# Shaping an antibody Fv against a bacterial PDZ domain

The target, from a PDZ domain-containing protein of Acidobacteriota: MPSYADSSDGLKLDGVREGSPAEKAGLKAGDKVVKLAGRDVRNVYDYTQALSEMKAGQEYEVEVLRDGQRLTFKITPAVRK

The starting antibody Fv: VH: EVQLVESGGGLVQPGGSLRLSCAASGFTFGKSSMHWVRQAPGKGLEWVAAIAILLRNTYYADSVKGRFTISADTSKNTAYLQMNSLRAEDTAVYYCSRIDPPNLTMVWGQGTLVTVSS VL: DIQMTQSPSSLSASVGDRVTITCRASQDISRFLAWYQQKPGKAPKLLIYSADKLESGVPSRFSGSRSGTDFTLTISSLQPEDFATYYCQQQNNFTTTFGQGTKVEIK

Here is the predicted structure of the unmutated complex.
């Protein structure tokens, strides 16, 4: 089966919690995360590796595909809950 | 040693609500993903919900969307599953579990029984 | 969601038999598949992770393999303690769906 650009790589967000770092950054349900904290994200393994390297209270870049467009946001993991 | 202990199961009437808790220890809770998996009597394993705690992105099985809410409290190292509008088909043992990022291994709790019956 | 089609749903075998259980993913999941053993009244026990890596403490008669989206759990010589239900689980995304299970029964 041929693979097309943008076809299956990335981690889709099904939802973000109200008040969460993802919501505050401007991420939305349906976004496909393709880069986080400098790491390319193709799947949950890449996503969780990026999370393991991040620190609460520090700002990072996140890139997503949304409606065929690549967008970049700034995200800061919460220091608290 | 990683430990996950579920609690909060019980008997509830259809349409009712119940909150399950998963107390976690032995790992960095805030950087983990936590999952709920259920098993109806005599049936297979069914994934229910997940939360990646650091950024709070959430995922739900279609069968529970709009009725169940997964959450986590990092000050208590505890994940929760709020179950609303319960139906008979939600009767199951509910396990919490954690996927270890380096090896993608899943650690399971012992489960808590939820019975939805009139 | 990624569908995991597991087969067979049950099988009967004798001690010493070679047993093969398969799972097919509805789309590419790379190597992110786990195999579990479950006995009645117990939580599932991890056997294989990342398609072919043996979990610590699991006997070497268990092995896993991958060909594209087809995954296989093999028990090279079935032992009495191996009569159980086996599940695959894909872990390529956070919606970590399971196969339907395979019950391995004594013949």
């Amino acid at each position: 089966m041929p693979s097309y650009a943008d076809s299956s790589d990335g981690l889709k967000l099904d939802g973000v919690r109200e008040g969460s770092p993802a919501e505050k950054a401007g991420l939305k349900a349906g976004d496909k995360v393709v880069k986080l904290a400098g790491r390319d994200v193709r799947n949950v393994y890449d996503y969780t590796q990026a999370l393991s390297e991040m620190k609460a209270g520090q700002e990072y870049e996140v890139e997503v595909l949304r409606d065929g467009q690549r967008l970049t946001f700034k995200i800061t993991p919460a220091v608290r809950k | 040693e990683v430990q996950l202990v579920e609690s909060g199961g019980g008997l509830v009437q259809p349409g009712g609500s119940l909150r399950l808790s998963c107390a976690a220890s032995g790992f960095t809770f805030g950087k983990s993903s936590m999952h709920w998996v259920r098993q109806a009597p005599g049936k297979g394993l069914e994934w229910v919900a997940a939360i990646a705690i650091l950024l709070r992105n959430t995922y739900y099985a279609d069968s529970v969307k709009g009725r169940f809410t997964i959450s986590a409290d990092t000050s208590k190292n505890t994940a929760y599953l709020q179950m609303n509008s319960l139906r008979a088909e939600d009767t199951a043992v509910y396990y919490c579990s954690r996927i270890d990022p380096p090896n993608l291994t899943m650690v399971w709790g012992q489960g808590t029984l939820v019975t939805v019956s009139s | 969601d990624i569908q995991m089609t597991q087969s067979p749903s049950s099988l009967s075998a004798s001690v010493g038999d070679r047993v093969t259980i398969t799972c097919r993913a509805s789309q590419d999941i790379s190597r992110f598949l786990a195999w579990y053993q479950q006995k009645p009244g117990k939580a599932p026990k991890l056997l294989i992770y990342s398609a072919d890596k043996l979990e610590s403490g699991v006997p070497s008669r268990f092995s896993g393999s991958r060909s594209g989206t087809d995954f296989t759990l093999t028990i090279s010589s079935l032992q009495p303690e191996d009569f159980a239900t086996y599940y695959c689980q894909q872990q390529n995304n956070f919606t970590t769906t399971f196969g339907q299970g395979t019950k391995v029964e004594i013949k």

Every structure and every effect on binding here comes from a computational model, and none is measured. Binder residues carry H: for the heavy chain or L: for the light chain, target residues have no prefix, and numbering is sequential along each chain.

The site lies along a target strand, L11 to V16, and a helix bearing V44, Y45, Y47, T48 and L51. In the starting design, CDR-H2 runs beside the strand and sets H:L54 and H:L55 into a hydrophobic pocket formed by L36, L51, M54, I75 and P77. From the light chain, L:F94 sits between strand and helix, while L:F32 rests against Y45. Each trial is compared with the parent, the best design so far.

## Trial 1: H:L54F and L:N93G

What happens with an aromatic ring at the pocket and a glycine in CDR-L3?

Prediction: The pair is predicted to weaken binding and is dropped. In the parent, H:L54 lies against L51, M54 and P77, while L:N93 only brushes L11 and V44. The model cannot place the variant reliably. Phenylalanine may crowd the pocket, or glycine may loosen its loop.

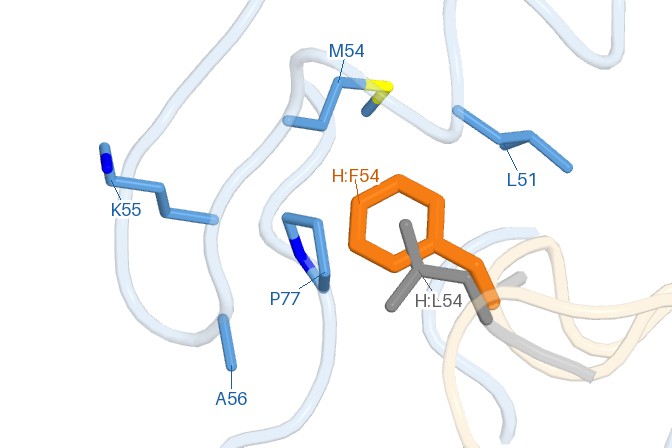
H:L54F laid onto the parent's pose, with the old side chain gray, the new one orange and target residues, including L51, M54 and P77, blue. These views use one predicted model apiece and draw its polar contacts as dashes; the text follows the consensus of the predictions, so the two can differ.

## Trial 2: H:L54N and L:T95R

How does a polar amide fare at the same position, together with an arginine in CDR-L3?

Prediction: This variant is less likely to bind, by the model, so the parent stays. L:T95 only grazes D14, and without a dependable pose there is no evidence that arginine gains a salt bridge. Asparagine plausibly suits L51, M54 and P77 less than leucine does, although either substitution could be responsible.

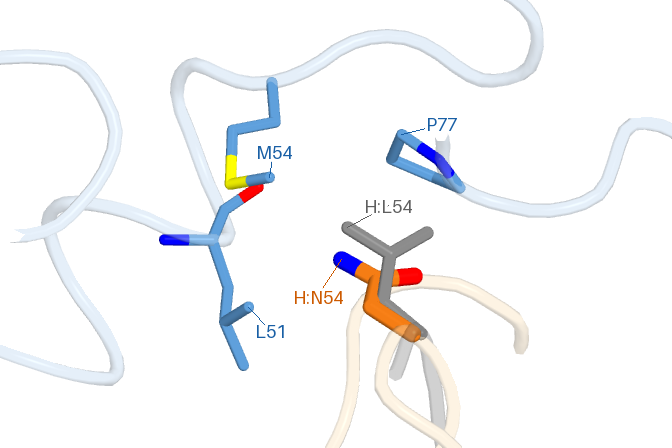
H:L54N overlaid on the parent's pose beside target L51, M54 and P77.

## Trial 3: L:F94D

What follows when aspartate replaces the ring between strand and helix?

Prediction: The substitution is predicted to diminish binding greatly and is discarded. L:F94 nestles among L11, V44, Y47 and T48, whereas the variant's placement is uncertain. Aspartate probably leaves that largely nonpolar surface unfilled and brings a charge that is costly to remove from water.

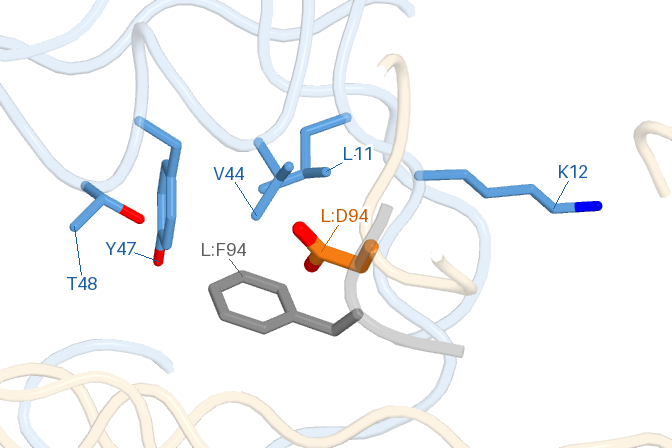
L:F94D with target L11, V44, Y47 and T48.

## Trial 4: H:L55E and H:P101V

What do a glutamate in the pocket and a valine in CDR-H3 do together?

Prediction: The variant is predicted to bind far worse, and neither substitution is kept. H:L55 normally meets L36, L51, I75 and P77, and H:P101 leans on T48. No trustworthy pose shows their replacements. Burying a carboxylate is a likely penalty, but losing proline may also reshape CDR-H3.

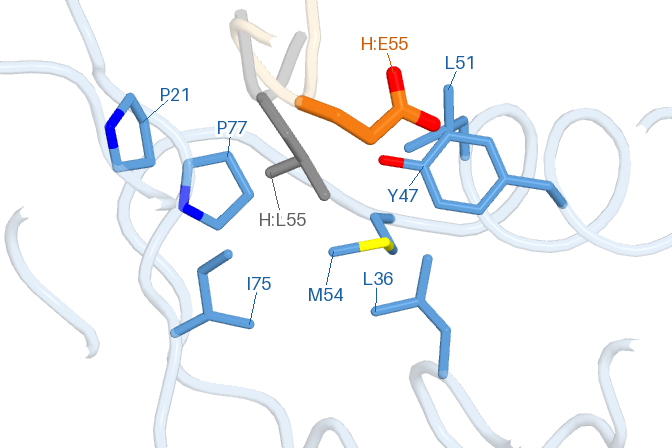
H:L55E superimposed on the parent's pose among target L36, L51, I75 and P77.

## Trial 5: L:F32M

How does flexible methionine compare with phenylalanine in CDR-L1?

Prediction: By the model, the design becomes much less likely to bind, so phenylalanine remains. Its ring lies against N43 and Y45, and the methionine variant has no well-defined pose. A poorer fit against Y45 is possible, but these contacts alone do not explain so large an effect.

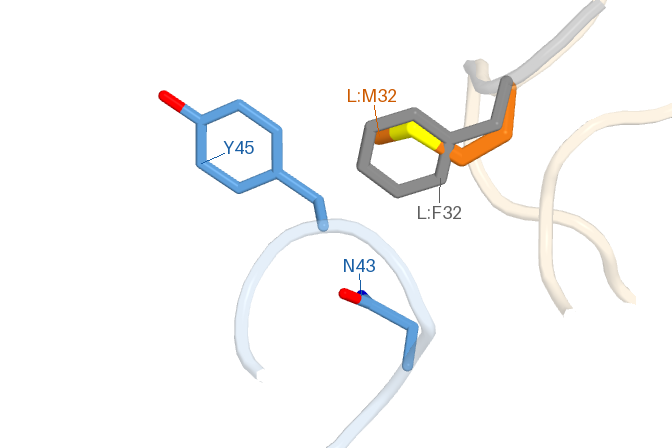
L:F32M laid onto the parent's pose next to target N43 and Y45.

## Trial 6: H:A52E and L:N93Q

What comes of longer polar side chains in CDR-H2 and CDR-L3?

Prediction: The pair is predicted to strengthen binding, and this variant becomes the parent. H:A52 scarcely reaches Y47 and L51, whereas glutamate presses against both and hydrogen-bonds to Y47. Likewise, L:N93 only skims the target, but glutamine contacts L11 and hydrogen-bonds to the backbone of G10 and K12.

Elsewhere, H:K31 loses its packing against S52, H:L55 its contact with L36, and H:R56 its backbone bond to R17. The added reach seems to outweigh these losses, though neither substitution can be credited alone.

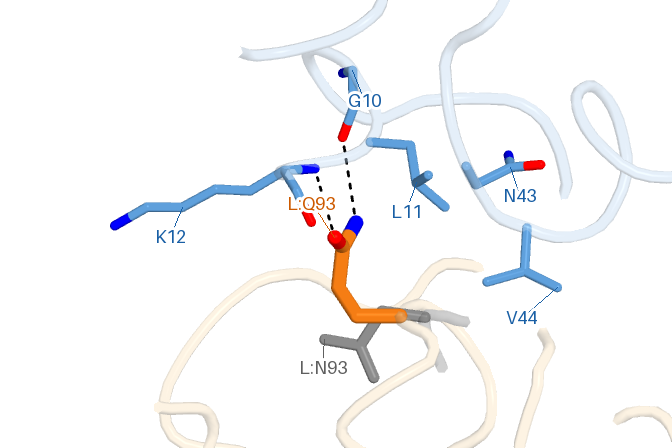
L:N93Q with target G10, L11 and K12.

## Trial 7: H:T58R and L:R31N

What if CDR-H2 gains an arginine while CDR-L1 gives one up?

Prediction: Together they are predicted to weaken binding sharply, and the parent stands. H:T58 pairs its backbone with that of G15, while L:R31 has only glancing contact with D6 and Y45. The variant cannot be positioned with confidence. Repulsion between H:R58 and nearby R17 is one possible cause.

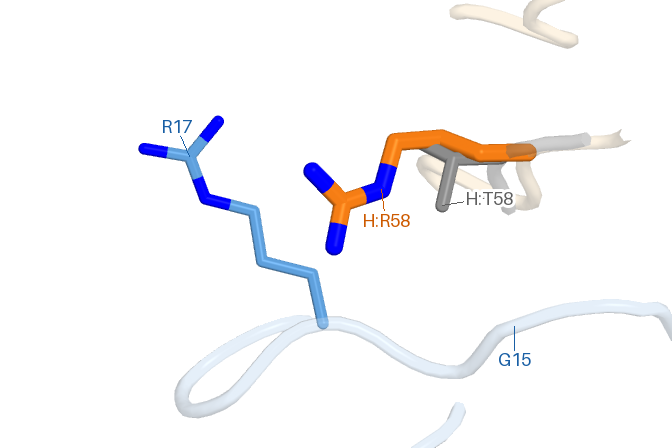
H:T58R beside target G15 and R17.

## Trial 8: L:D28E and L:S30H

How does the interface respond to a longer acid and a histidine in CDR-L1?

Prediction: Binding is predicted to stay about the same, so the pair is not adopted. L:D28 hydrogen-bonds to S7, whereas glutamate merely brushes S8. Meanwhile, histidine replaces the faint contacts of L:S30 with D6 and S7 by a hydrogen bond to D9. The gain and loss at this polar edge may cancel.

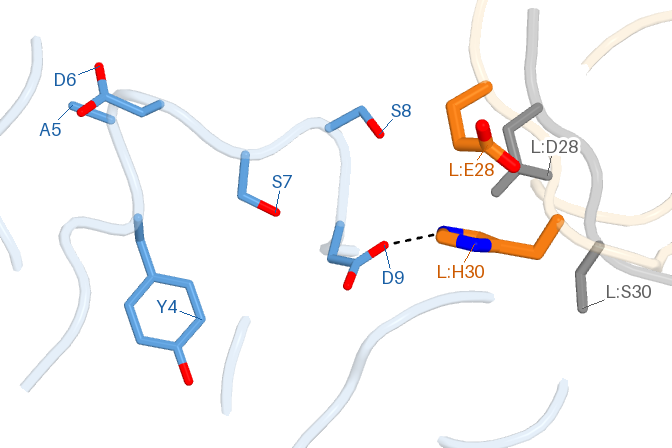
L:D28E and L:S30H near target D6, S7, S8 and D9.

## Trial 9: H:N57T and H:T58L

What do threonine and leucine do alongside the target strand?

Prediction: They are predicted to boost binding greatly, and both enter the parent. H:T57 keeps asparagine's contact with L13 and its hydrogen bond to Y47. H:L58 retains the backbone pairing with G15, extends it to D14, and lies against G15 and V16. Beta-branched threonine favors extended backbones, so H:T57 may help align this stretch.

Nearby, H:L55 gains a backbone bond to A22 and packing against L36 and M54. H:Y59 loses its packing with D14, L:F32 its packing with N43, and L:Q93 its bond to K12.

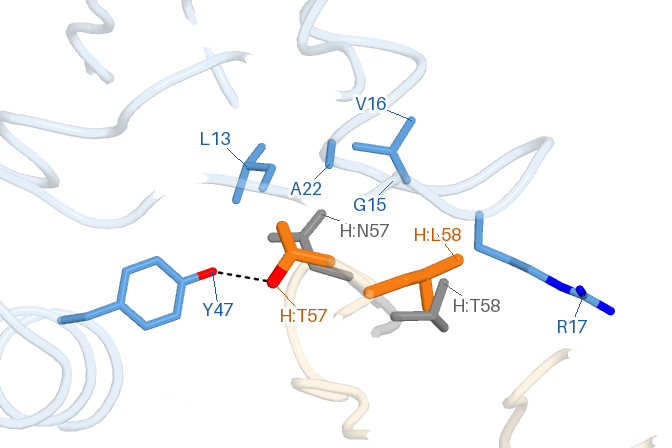
H:N57T and H:T58L with target L13, G15, V16 and Y47.

## Trial 10: H:R56L and L:F32Q

What results from making a charged position nonpolar and an aromatic position polar?

Prediction: The variant is about as likely to bind, by the model, and the parent is retained. H:R56, whose backbone bond to R17 is present again in this parent, rests against R17 and S20. Leucine preserves all of this, and framework H:A72 gains a backbone hydrogen bond to R17.

Glutamine meets Y45 as L:F32 does. Its flat amide may imitate a ring better than methionine can, although the parent has changed since trial 5 and the paired substitutions could offset each other.

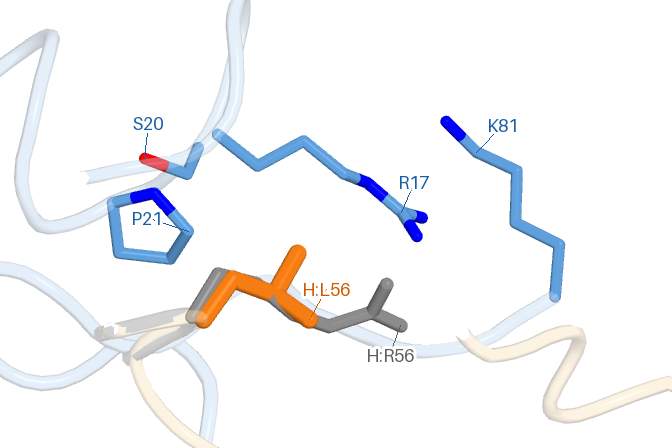
H:R56L near target R17, S20 and P21.

## Trial 11: H:L55Y and L:F94A

What happens when one hydrophobic side chain grows and another shrinks?

Prediction: This design is predicted to bind much worse and is set aside. In the parent, H:L55 fills the pocket and L:F94 covers L11, V44 and Y47. The variant yields no reliable pose. Tyrosine may be too bulky, alanine may leave a cavity, or both.

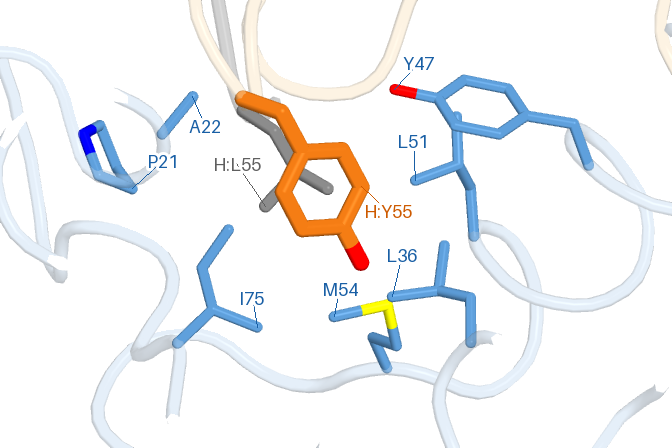
H:L55Y overlaid on the parent's pose among target A22, L36, L51 and I75.

## Trial 12: H:L58T

What does returning this position to threonine do?

Prediction: Predicted binding is essentially unchanged, and leucine stays. Threonine preserves the backbone pairing with D14 and G15. It exchanges leucine's packing against G15 and V16 for contact with R17 and a side-chain hydrogen bond to the G15 backbone. Because this variant keeps only H:N57T from trial 9, that substitution appears to supply most of the earlier gain.

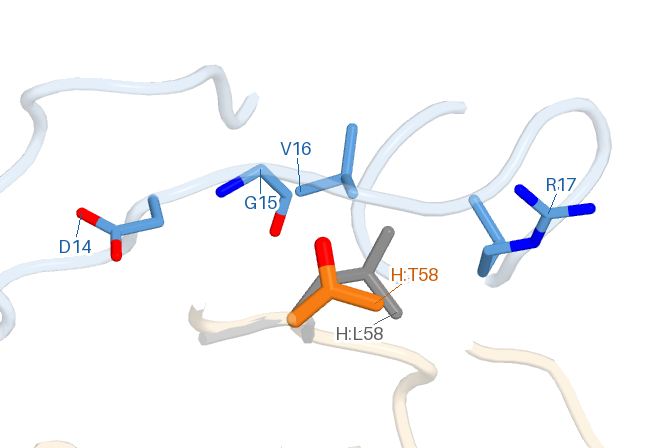
H:L58T along target D14, G15, V16 and R17.

## Trial 13: H:L55V

How does the pocket take a shorter aliphatic side chain?

Prediction: Valine is predicted to diminish binding, so the parent keeps leucine. Valine holds the A22 backbone bond and the I75 contact, and it settles against P21 and A22. However, it no longer packs with L36, L51, M54 or P77, and H:Y59 loses its packing with L11. The pocket seems to need reach as well as hydrophobicity.

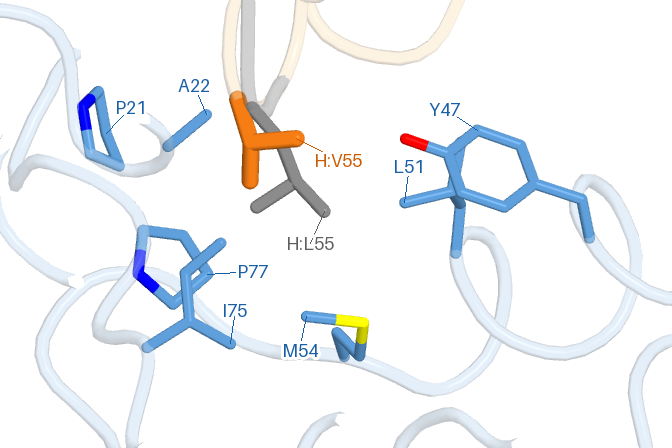
H:L55V with target P21, A22, L51, I75 and P77.

## Trial 14: H:R56G

What if this CDR-H2 position has no side chain at all?

Prediction: The design is more likely to bind, by the model, and becomes the parent. Glycine gives up arginine's packing against R17 and S20 but keeps the backbone bond to R17. Meanwhile, the H:L55 backbone gains a hydrogen bond to S20, H:L58 meets R17, and H:K65 meets D14.

Leucine also removes the charge in trial 10, albeit alongside another substitution, without a predicted gain. Glycine's small size or backbone freedom is therefore a likelier explanation than charge alone.

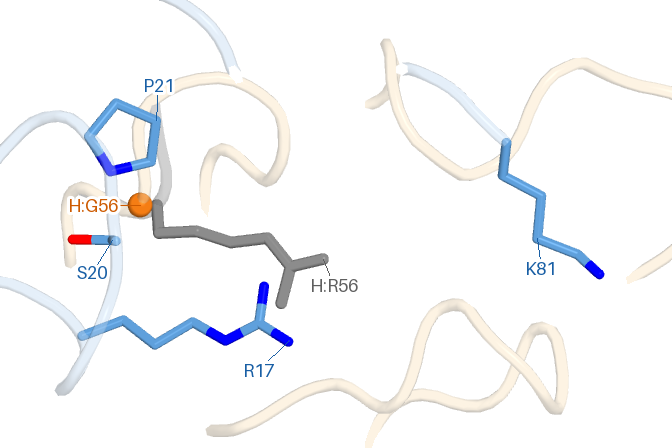
H:R56G beside target R17, S20 and P21.

## Trial 15: L:T95N

What does exchanging a hydroxyl for an amide do in CDR-L3?

Prediction: The variant is predicted to bind about as well as the parent and is not carried forward. L:T95 hardly reaches D14, and asparagine makes no lasting target contact, so there is probably little to gain or lose.

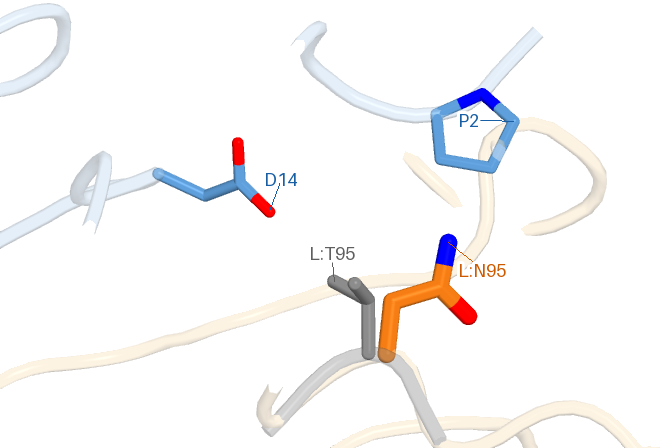
L:T95N with target P2 and D14.

## The resulting design and what the target wants

The best design overall carries H:A52E, H:R56G, H:N57T, H:T58L and L:N93Q. It is predicted to bind far better than the start, and its interface is modelled with confidence.

Its sequence: VH: EVQLVESGGGLVQPGGSLRLSCAASGFTFGKSSMHWVRQAPGKGLEWVAAIEILLGTLYYADSVKGRFTISADTSKNTAYLQMNSLRAEDTAVYYCSRIDPPNLTMVWGQGTLVTVSS VL: DIQMTQSPSSLSASVGDRVTITCRASQDISRFLAWYQQKPGKAPKLLIYSADKLESGVPSRFSGSRSGTDFTLTISSLQPEDFATYYCQQQNQFTTTFGQGTKVEIK

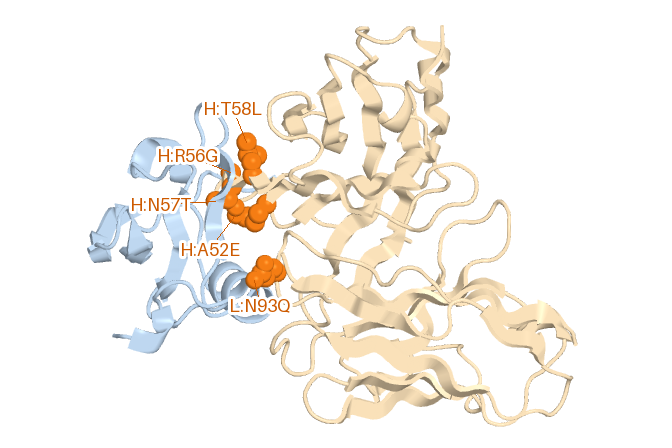
The whole final complex, with the target pale blue, the binder pale orange and side chains that differ from the start as orange spheres.

The predictions favor a CDR-H2 that pairs its backbone with target D14, G15, R17 and A22. Glycine suits H:56, threonine suits H:57, and either leucine or threonine serves at H:58. Both H:T57 and H:E52 hydrogen-bond to Y47, though the glutamate is supported only jointly with L:Q93. At the edge, framework H:K65 forms a salt bridge with D14.

They also favor well-fitted hydrophobic anchors: leucines at H:54 and H:55 against the pocket around L51 and P77, and phenylalanine at L:94 against L11, V44 and Y47. Target Y45 is covered by H:L104 and L:F32, and the latter position may tolerate glutamine.

By the model, the clearest things to avoid are aspartate at L:94, shortening H:55 to valine, and methionine at L:32. Paired substitutions also caution, less directly, against polar or aromatic replacements for the pocket leucines, alanine at L:94 and arginine at H:58.